# Design review: a nanobody against a HigA family antidote

The target is the addiction module HigA family antidote from Novispirillum itersonii, and the binder is a nanobody (VHH). All structures and binding outcomes described here are computed predictions, not measurements.

Target sequence: MTDAIDLPPPAPEHPGTVLRMEYLDPMGLSGNALAMALRVPPPRISELLRGRRGVTADTALRLGRYFGTGPELWMALQAAYDLHQVAPAVKAGITAEVPSAFGDDKATRKAHAKAIRRRLAAFTDAL

Starting nanobody: QVQLQESGGGLVQAGGSLRLSCVASGRTFSLGTVVWFRQAPGKERKFVAAILRKYIVYAESVKGRFTISRDNAKNTVHLQMNSLKPEDTAVYYCHSLSPKEKKFYWGKGTQVTVSS

Residues are numbered sequentially along each chain, not by an antibody scheme.

The starting design spans two stretches of the target. On the first, binder T33 in CDR1 rests against target Y23, L52 and R53 in CDR2 meet target E22, and P99 in CDR3 lies on target P26. On the second, binder F104 and H95 contact target F67 and G68, while binder F37, F47 and V57 cover target T69, E72, L73, A76 and L77.

Each candidate is made from, and compared with, the best design so far, called the parent.

## CDR1 and the target helix at E22 and Y23

L31I changes a CDR1 residue with no steady target contact. Predicted affinity is essentially unchanged, and the starting design remains the parent. Isoleucine finds no lasting partner either, and binder T33 loses its contact with target Y23.

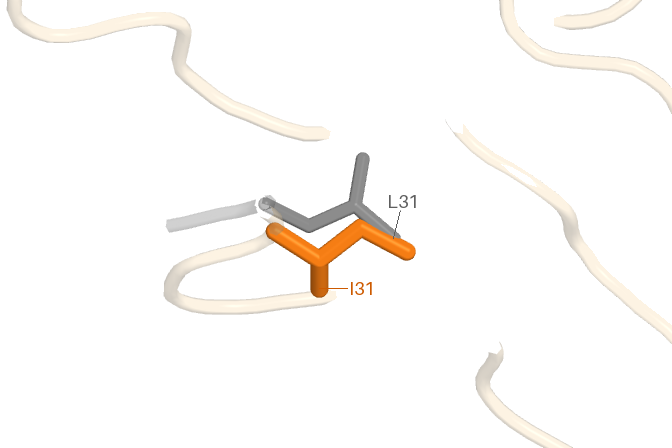
L31I, with no target residue near enough to draw; close-ups show the old side chain in gray, the new one in orange and target residues in blue. Dashes in these pictures mark polar contacts in a single prediction; a bond that most other predictions lack is treated as absent in the text.

T33H replaces the threonine that rests on target Y23. The modelled interaction gets stronger, and this candidate becomes the parent. H33 packs against target E22 and Y23 and hydrogen-bonds to both the side chain and backbone of E22, while binder K102 gains a hydrogen bond to the target M27 backbone. The polar ring probably reaches partners that threonine cannot.

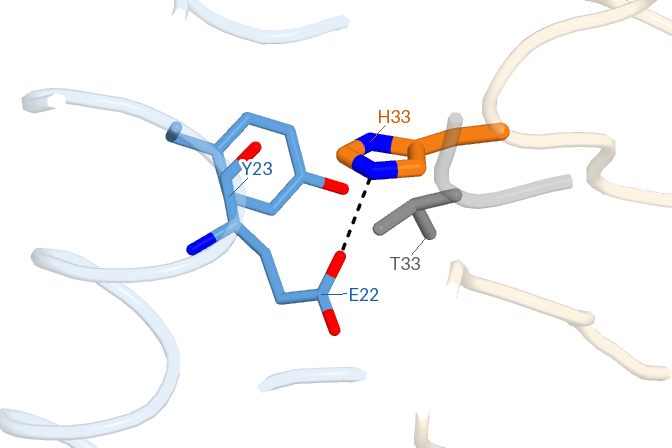
T33H with target E22 and Y23.

## CDR3, CDR2 and the helical face around target P26

K100F alters a CDR3 lysine that only grazes target P26. Predicted affinity is lower. Phenylalanine does pack against P26, so the contacts do not explain the loss.

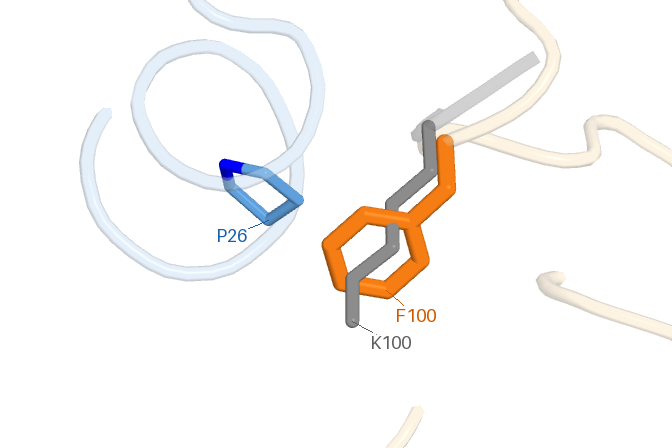
K100F beside target P26, with the parent laid onto the new pose.

P99K replaces the proline lying on target P26. The modelled interaction gets much weaker. Lysine hardly reaches P26, the pose shifts, and binder H33 and K54 lose contacts at target M21 and E22. A charged side chain seems poorly suited to this nonpolar patch.

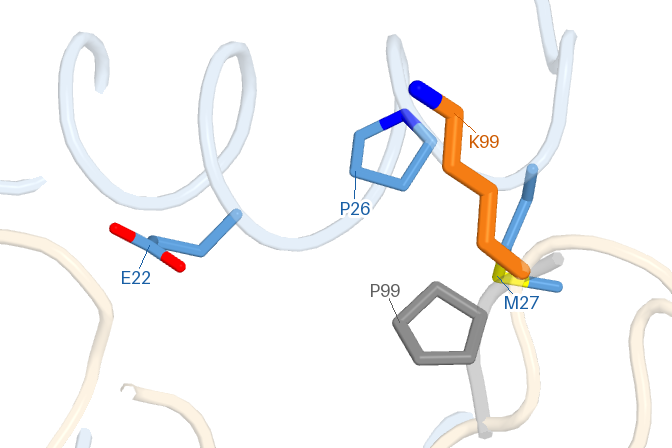
P99K with target E22, P26 and M27.

K54E/Y55W/V57L changes CDR2, where K54 contacts target M21 and E22, Y55 hydrogen-bonds to target E13 and lies against V18 and E22, and V57 touches target L77. The combination is predicted to diminish binding sharply. In a shifted pose, E54 meets target P10, W55 bonds to the target A11 backbone instead of E13, and L57 adds target A76. Binder H33, R53 and H95 lose hydrogen bonds. An acid near target E13 and E22 may be unfavorable, but no mutation is isolated.

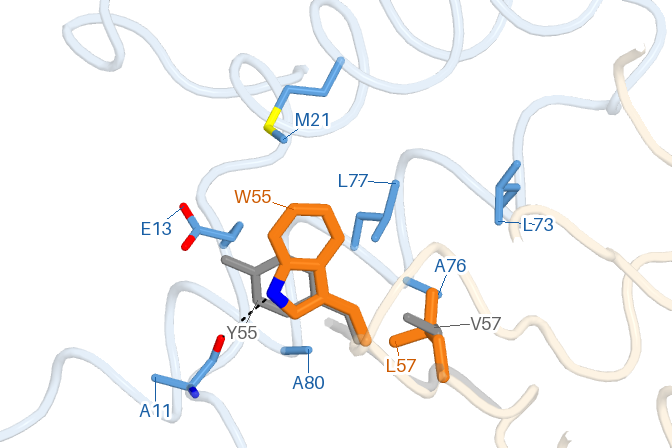
Y55W and V57L near target A11, E13, A76 and L77, with the parent laid onto the new pose.

H95N/L97W replaces a histidine bonded to the target G68 backbone and a leucine resting on target Y23. Predicted affinity is far lower. N95 only brushes G68, W97 lies on target P26 and M27, and the shifted binder loses the hydrogen bond from its K102. The shorter reach of asparagine, the bulk of tryptophan or both could be responsible.

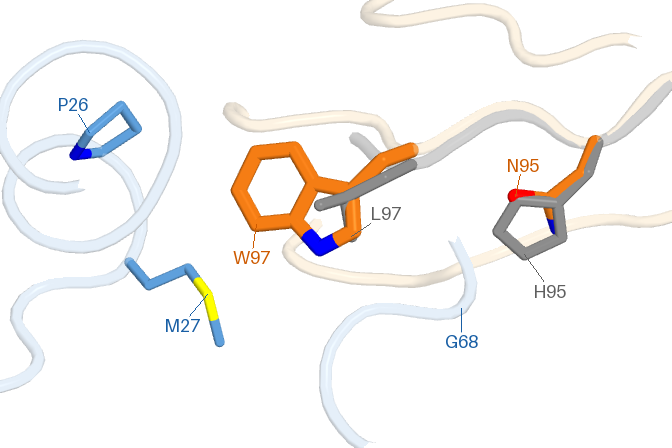
H95N/L97W with target P26, M27 and G68, the parent laid onto the new pose.

H33K/Y55F/F104W involves all three loops: H33 bonds to target E22, Y55 bonds to target E13, and F104 sits against target F67 and G68. These mutations are expected to reduce affinity greatly. No reliable pose emerges, so the loss cannot be traced to particular contacts.

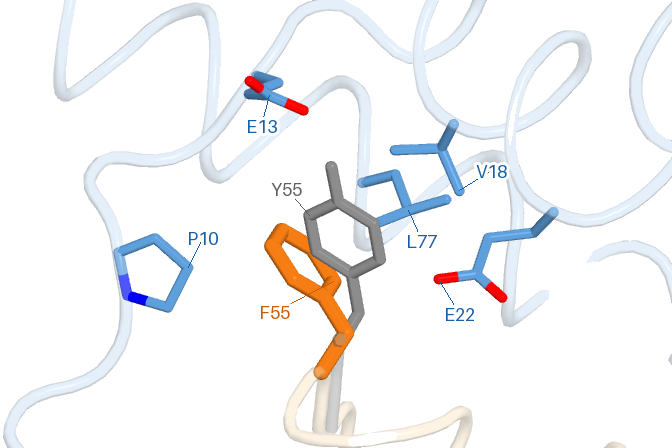
Y55F laid onto the parent's pose, near target P10, E13, V18 and E22.

K102E reverses the charge of a lysine that packs against target M27 and bonds to its backbone. The modelled interaction becomes much weaker. Glutamate makes only glancing contact with M27, and binder K54 leaves target M21. A likely reason is that a carboxylate cannot donate a hydrogen bond to a backbone carbonyl.

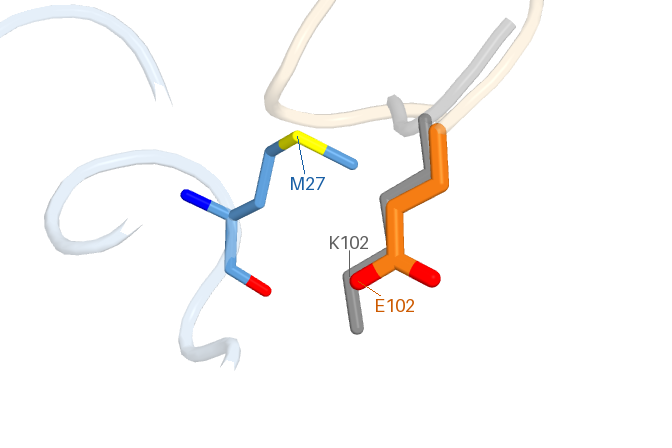
K102E with target M27.

## The binder's sheet and loop bases

V35L/A50E enlarges two residues that lightly touch target T69 and L73, respectively. Predicted affinity is much lower. The binder adopts a different pose, in which neither new residue has a steady contact. Added bulk or a poorly accommodated charge may disrupt the original fit.

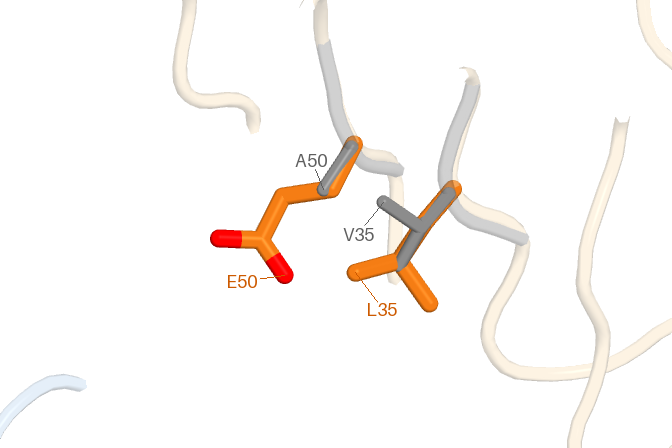
V35L/A50E with the parent laid onto the new pose and no target residue near enough to draw.

H33Y/L52I/F104L changes the histidine bonded to target E22, the leucine against that same glutamate, and the phenylalanine on target F67 and G68. The set is predicted to diminish binding. Y33 bonds to target Y23 instead, I52 moves to target V18, and L104 meets target Y23 and F67. The pose shifts, and binder R53 loses its hydrogen bonds to target M21 and E22. New salt bridges elsewhere apparently do not compensate.

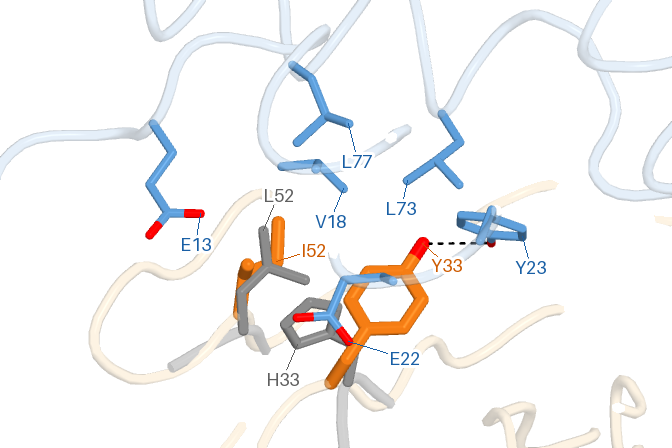
H33Y and L52I near target V18, E22 and Y23, with the parent laid onto the new pose.

L31I/F104H changes a leucine with no steady contact and the phenylalanine on target F67 and G68. Predicted affinity is higher, and both mutations join T33H in the parent. Neither new residue holds a steady contact, and binder H33 loses its bond to the target E22 backbone, so the contacts leave the gain unexplained. The earlier neutral result for L31I points toward F104H, though that mutation is not tested alone.

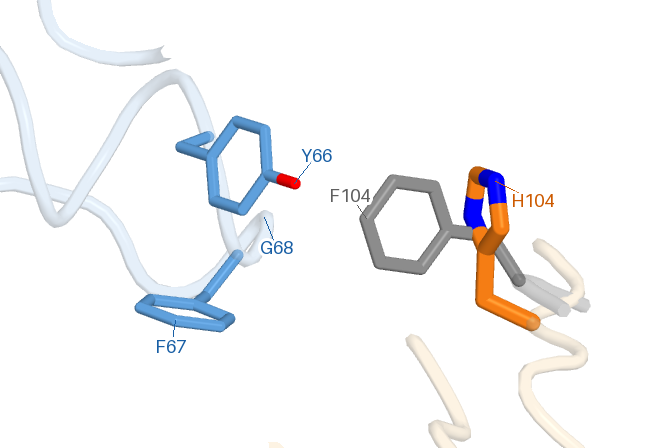
F104H with target Y66, F67 and G68.

## CDR2 and its surroundings, from target E13 to L73

In I51E/L52I/P99L, the original I51 has no steady contact, L52 lies on target E22 and Y23, and P99 on target P26. Predicted affinity stays about level, so the parent is kept. I52 adds target L73, L99 adds target Y23 and M27, and E51 remains uninvolved. The pose shifts and binder H33 and R53 lose hydrogen bonds, which may cancel the extra packing.

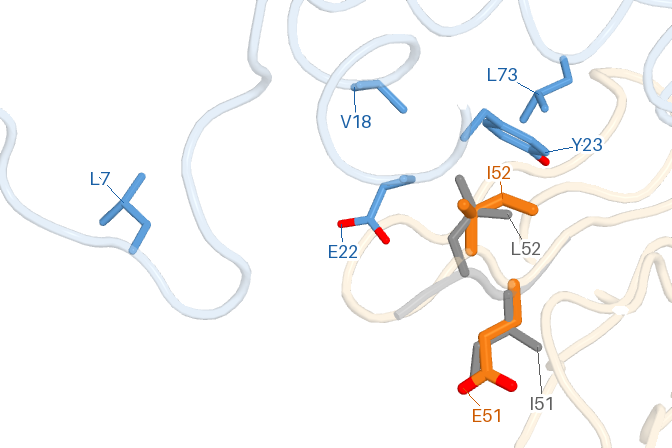
L52I and I51E with target V18, E22, Y23 and L73.

Y55F removes the hydroxyl from the tyrosine that bonds to target E13 and packs against E13, V18 and E22. The modelled interaction gets weaker. Phenylalanine keeps the packing but lacks the hydrogen bond, which suggests that the hydroxyl itself contributes.

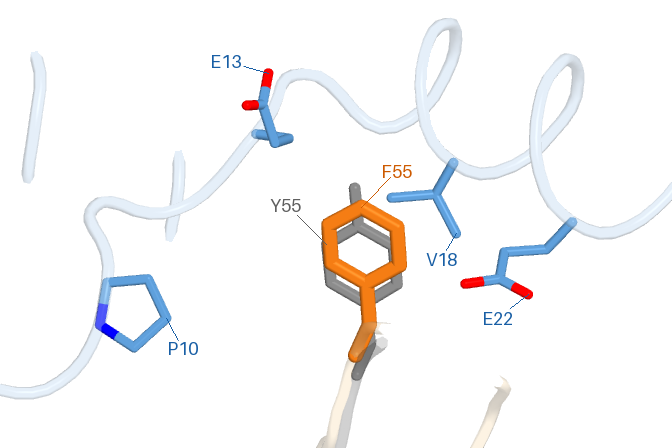
Y55F with target P10, E13, V18 and E22.

R53I/K54S/Y55M replaces a run of polar contacts. R53 bonds to the target M21 backbone and forms a salt bridge with target E22, the backbones of R53 and K54 bond to E22, and Y55 bonds to target E13. This candidate is expected to reduce affinity severely. Its placement is uncertain, plausibly because it gives up both positive charges and the hydroxyl beside an acidic patch.

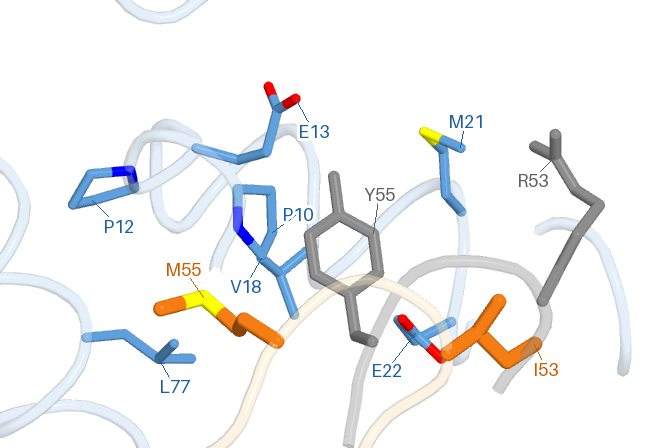
Y55M and R53I with target E13, V18, M21 and E22.

Y55L/K100M changes the tyrosine on target E13, V18 and E22, along with the lysine skimming target P26. Predicted affinity is far lower. There is no dependable pose to inspect. Losing both ring and hydroxyl at position 55 is a plausible cause, although K100M may contribute.

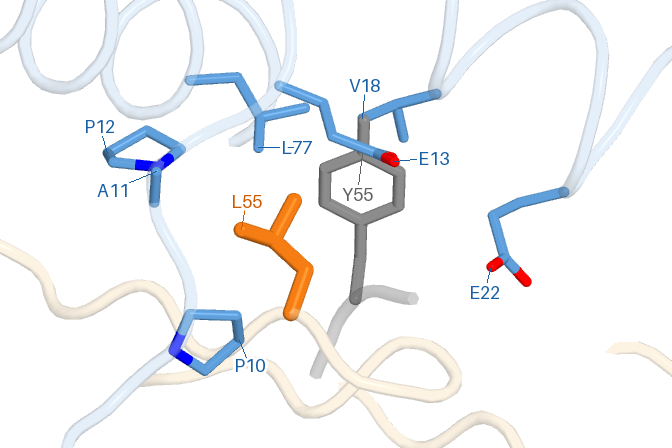
Y55L with target P10, E13, V18 and E22.

V35L alone lengthens a valine that sits against target T69 in the current parent. It is predicted to diminish binding. Leucine adds target L73, but binder L52 loses its packing with target Y23, as does binder H95 with target G68. The larger side chain may prop its neighbors away from the target.

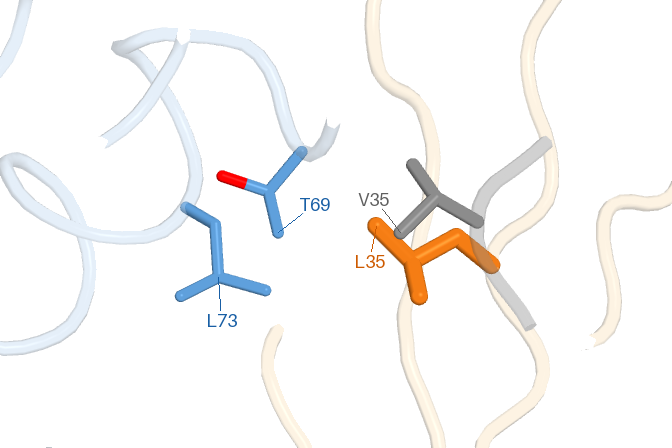
V35L with target T69 and L73.

L52N puts an amide in place of the leucine on target E22 and Y23. The modelled interaction gets far weaker. The complex cannot be placed with confidence. Since the two side chains are roughly alike in size, the position probably needs nonpolar character.

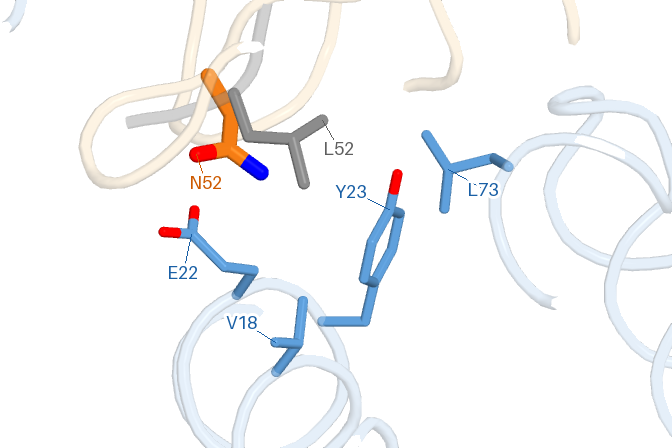
L52N laid onto the parent's pose, with target V18, E22, Y23 and L73.

F29D/K54R/P99M changes a phenylalanine with no steady contact, a lysine whose backbone bonds to target E22, and the proline on target P26. Together they are expected to enhance affinity, and all three are carried forward. R54 keeps the backbone bond and adds a salt bridge to target E13, M99 covers target Y23, P26 and M27, and D29 has no steady partner. As the pose shifts, binder L52 reaches target L73, binder L97 reaches target F67, and binder H104 bonds to the target Y66 backbone. Charge pairing and wider packing may both help, but their shares cannot be separated.

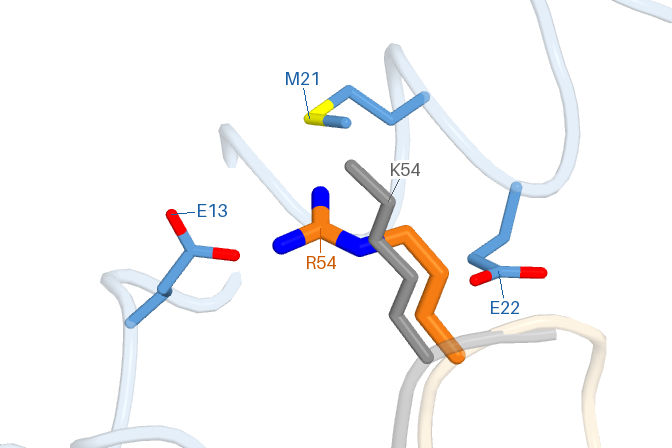
K54R with target E13, M21 and E22.

## The whole interface

The best design overall is F29D/L31I/T33H/K54R/P99M/F104H. Its predicted affinity is far higher than that of the starting design, and its interface is modelled with confidence.

Final nanobody: QVQLQESGGGLVQAGGSLRLSCVASGRTDSIGHVVWFRQAPGKERKFVAAILRRYIVYAESVKGRFTISRDNAKNTVHLQMNSLKPEDTAVYYCHSLSMKEKKHYWGKGTQVTVSS

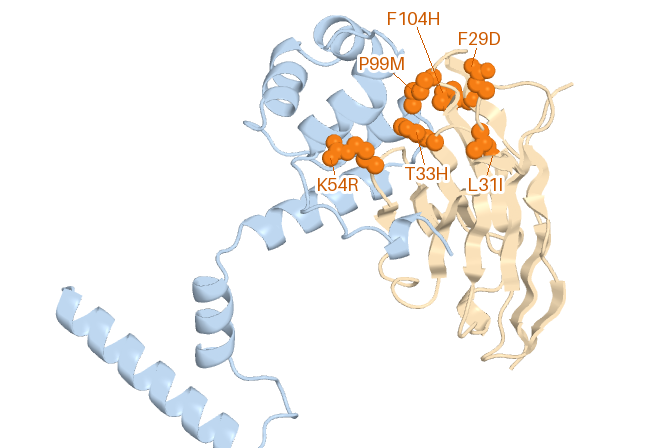
The final complex, with the target pale blue, the binder pale orange and the side chains that differ from the start as orange spheres.

Opposite target E13 and E22, the predictions favor hydrogen-bond donors and positive charge: histidine at binder position 33, tyrosine with its hydroxyl at 55 and, on evidence from combined mutations, basic residues at 53 and 54. Beside them, position 52 needs a nonpolar side chain such as leucine.

Over target Y23, P26 and M27, they favor nonpolar residues at binder positions 97 and 99, with lysine at 102 to reach the target backbone. Along target Y66 to L77, the best design places histidines at 95 and 104, compact valines at 35 and 57, and framework phenylalanines at 37 and 47, the last two untested by mutation.

The predictions argue against lysine at binder position 99, glutamate at 102, asparagine at 52, phenylalanine at 100, extra bulk at 35 and loss of the tyrosine at 55. They also suggest that added packing is of little value when it costs the hydrogen-bond network around target E22.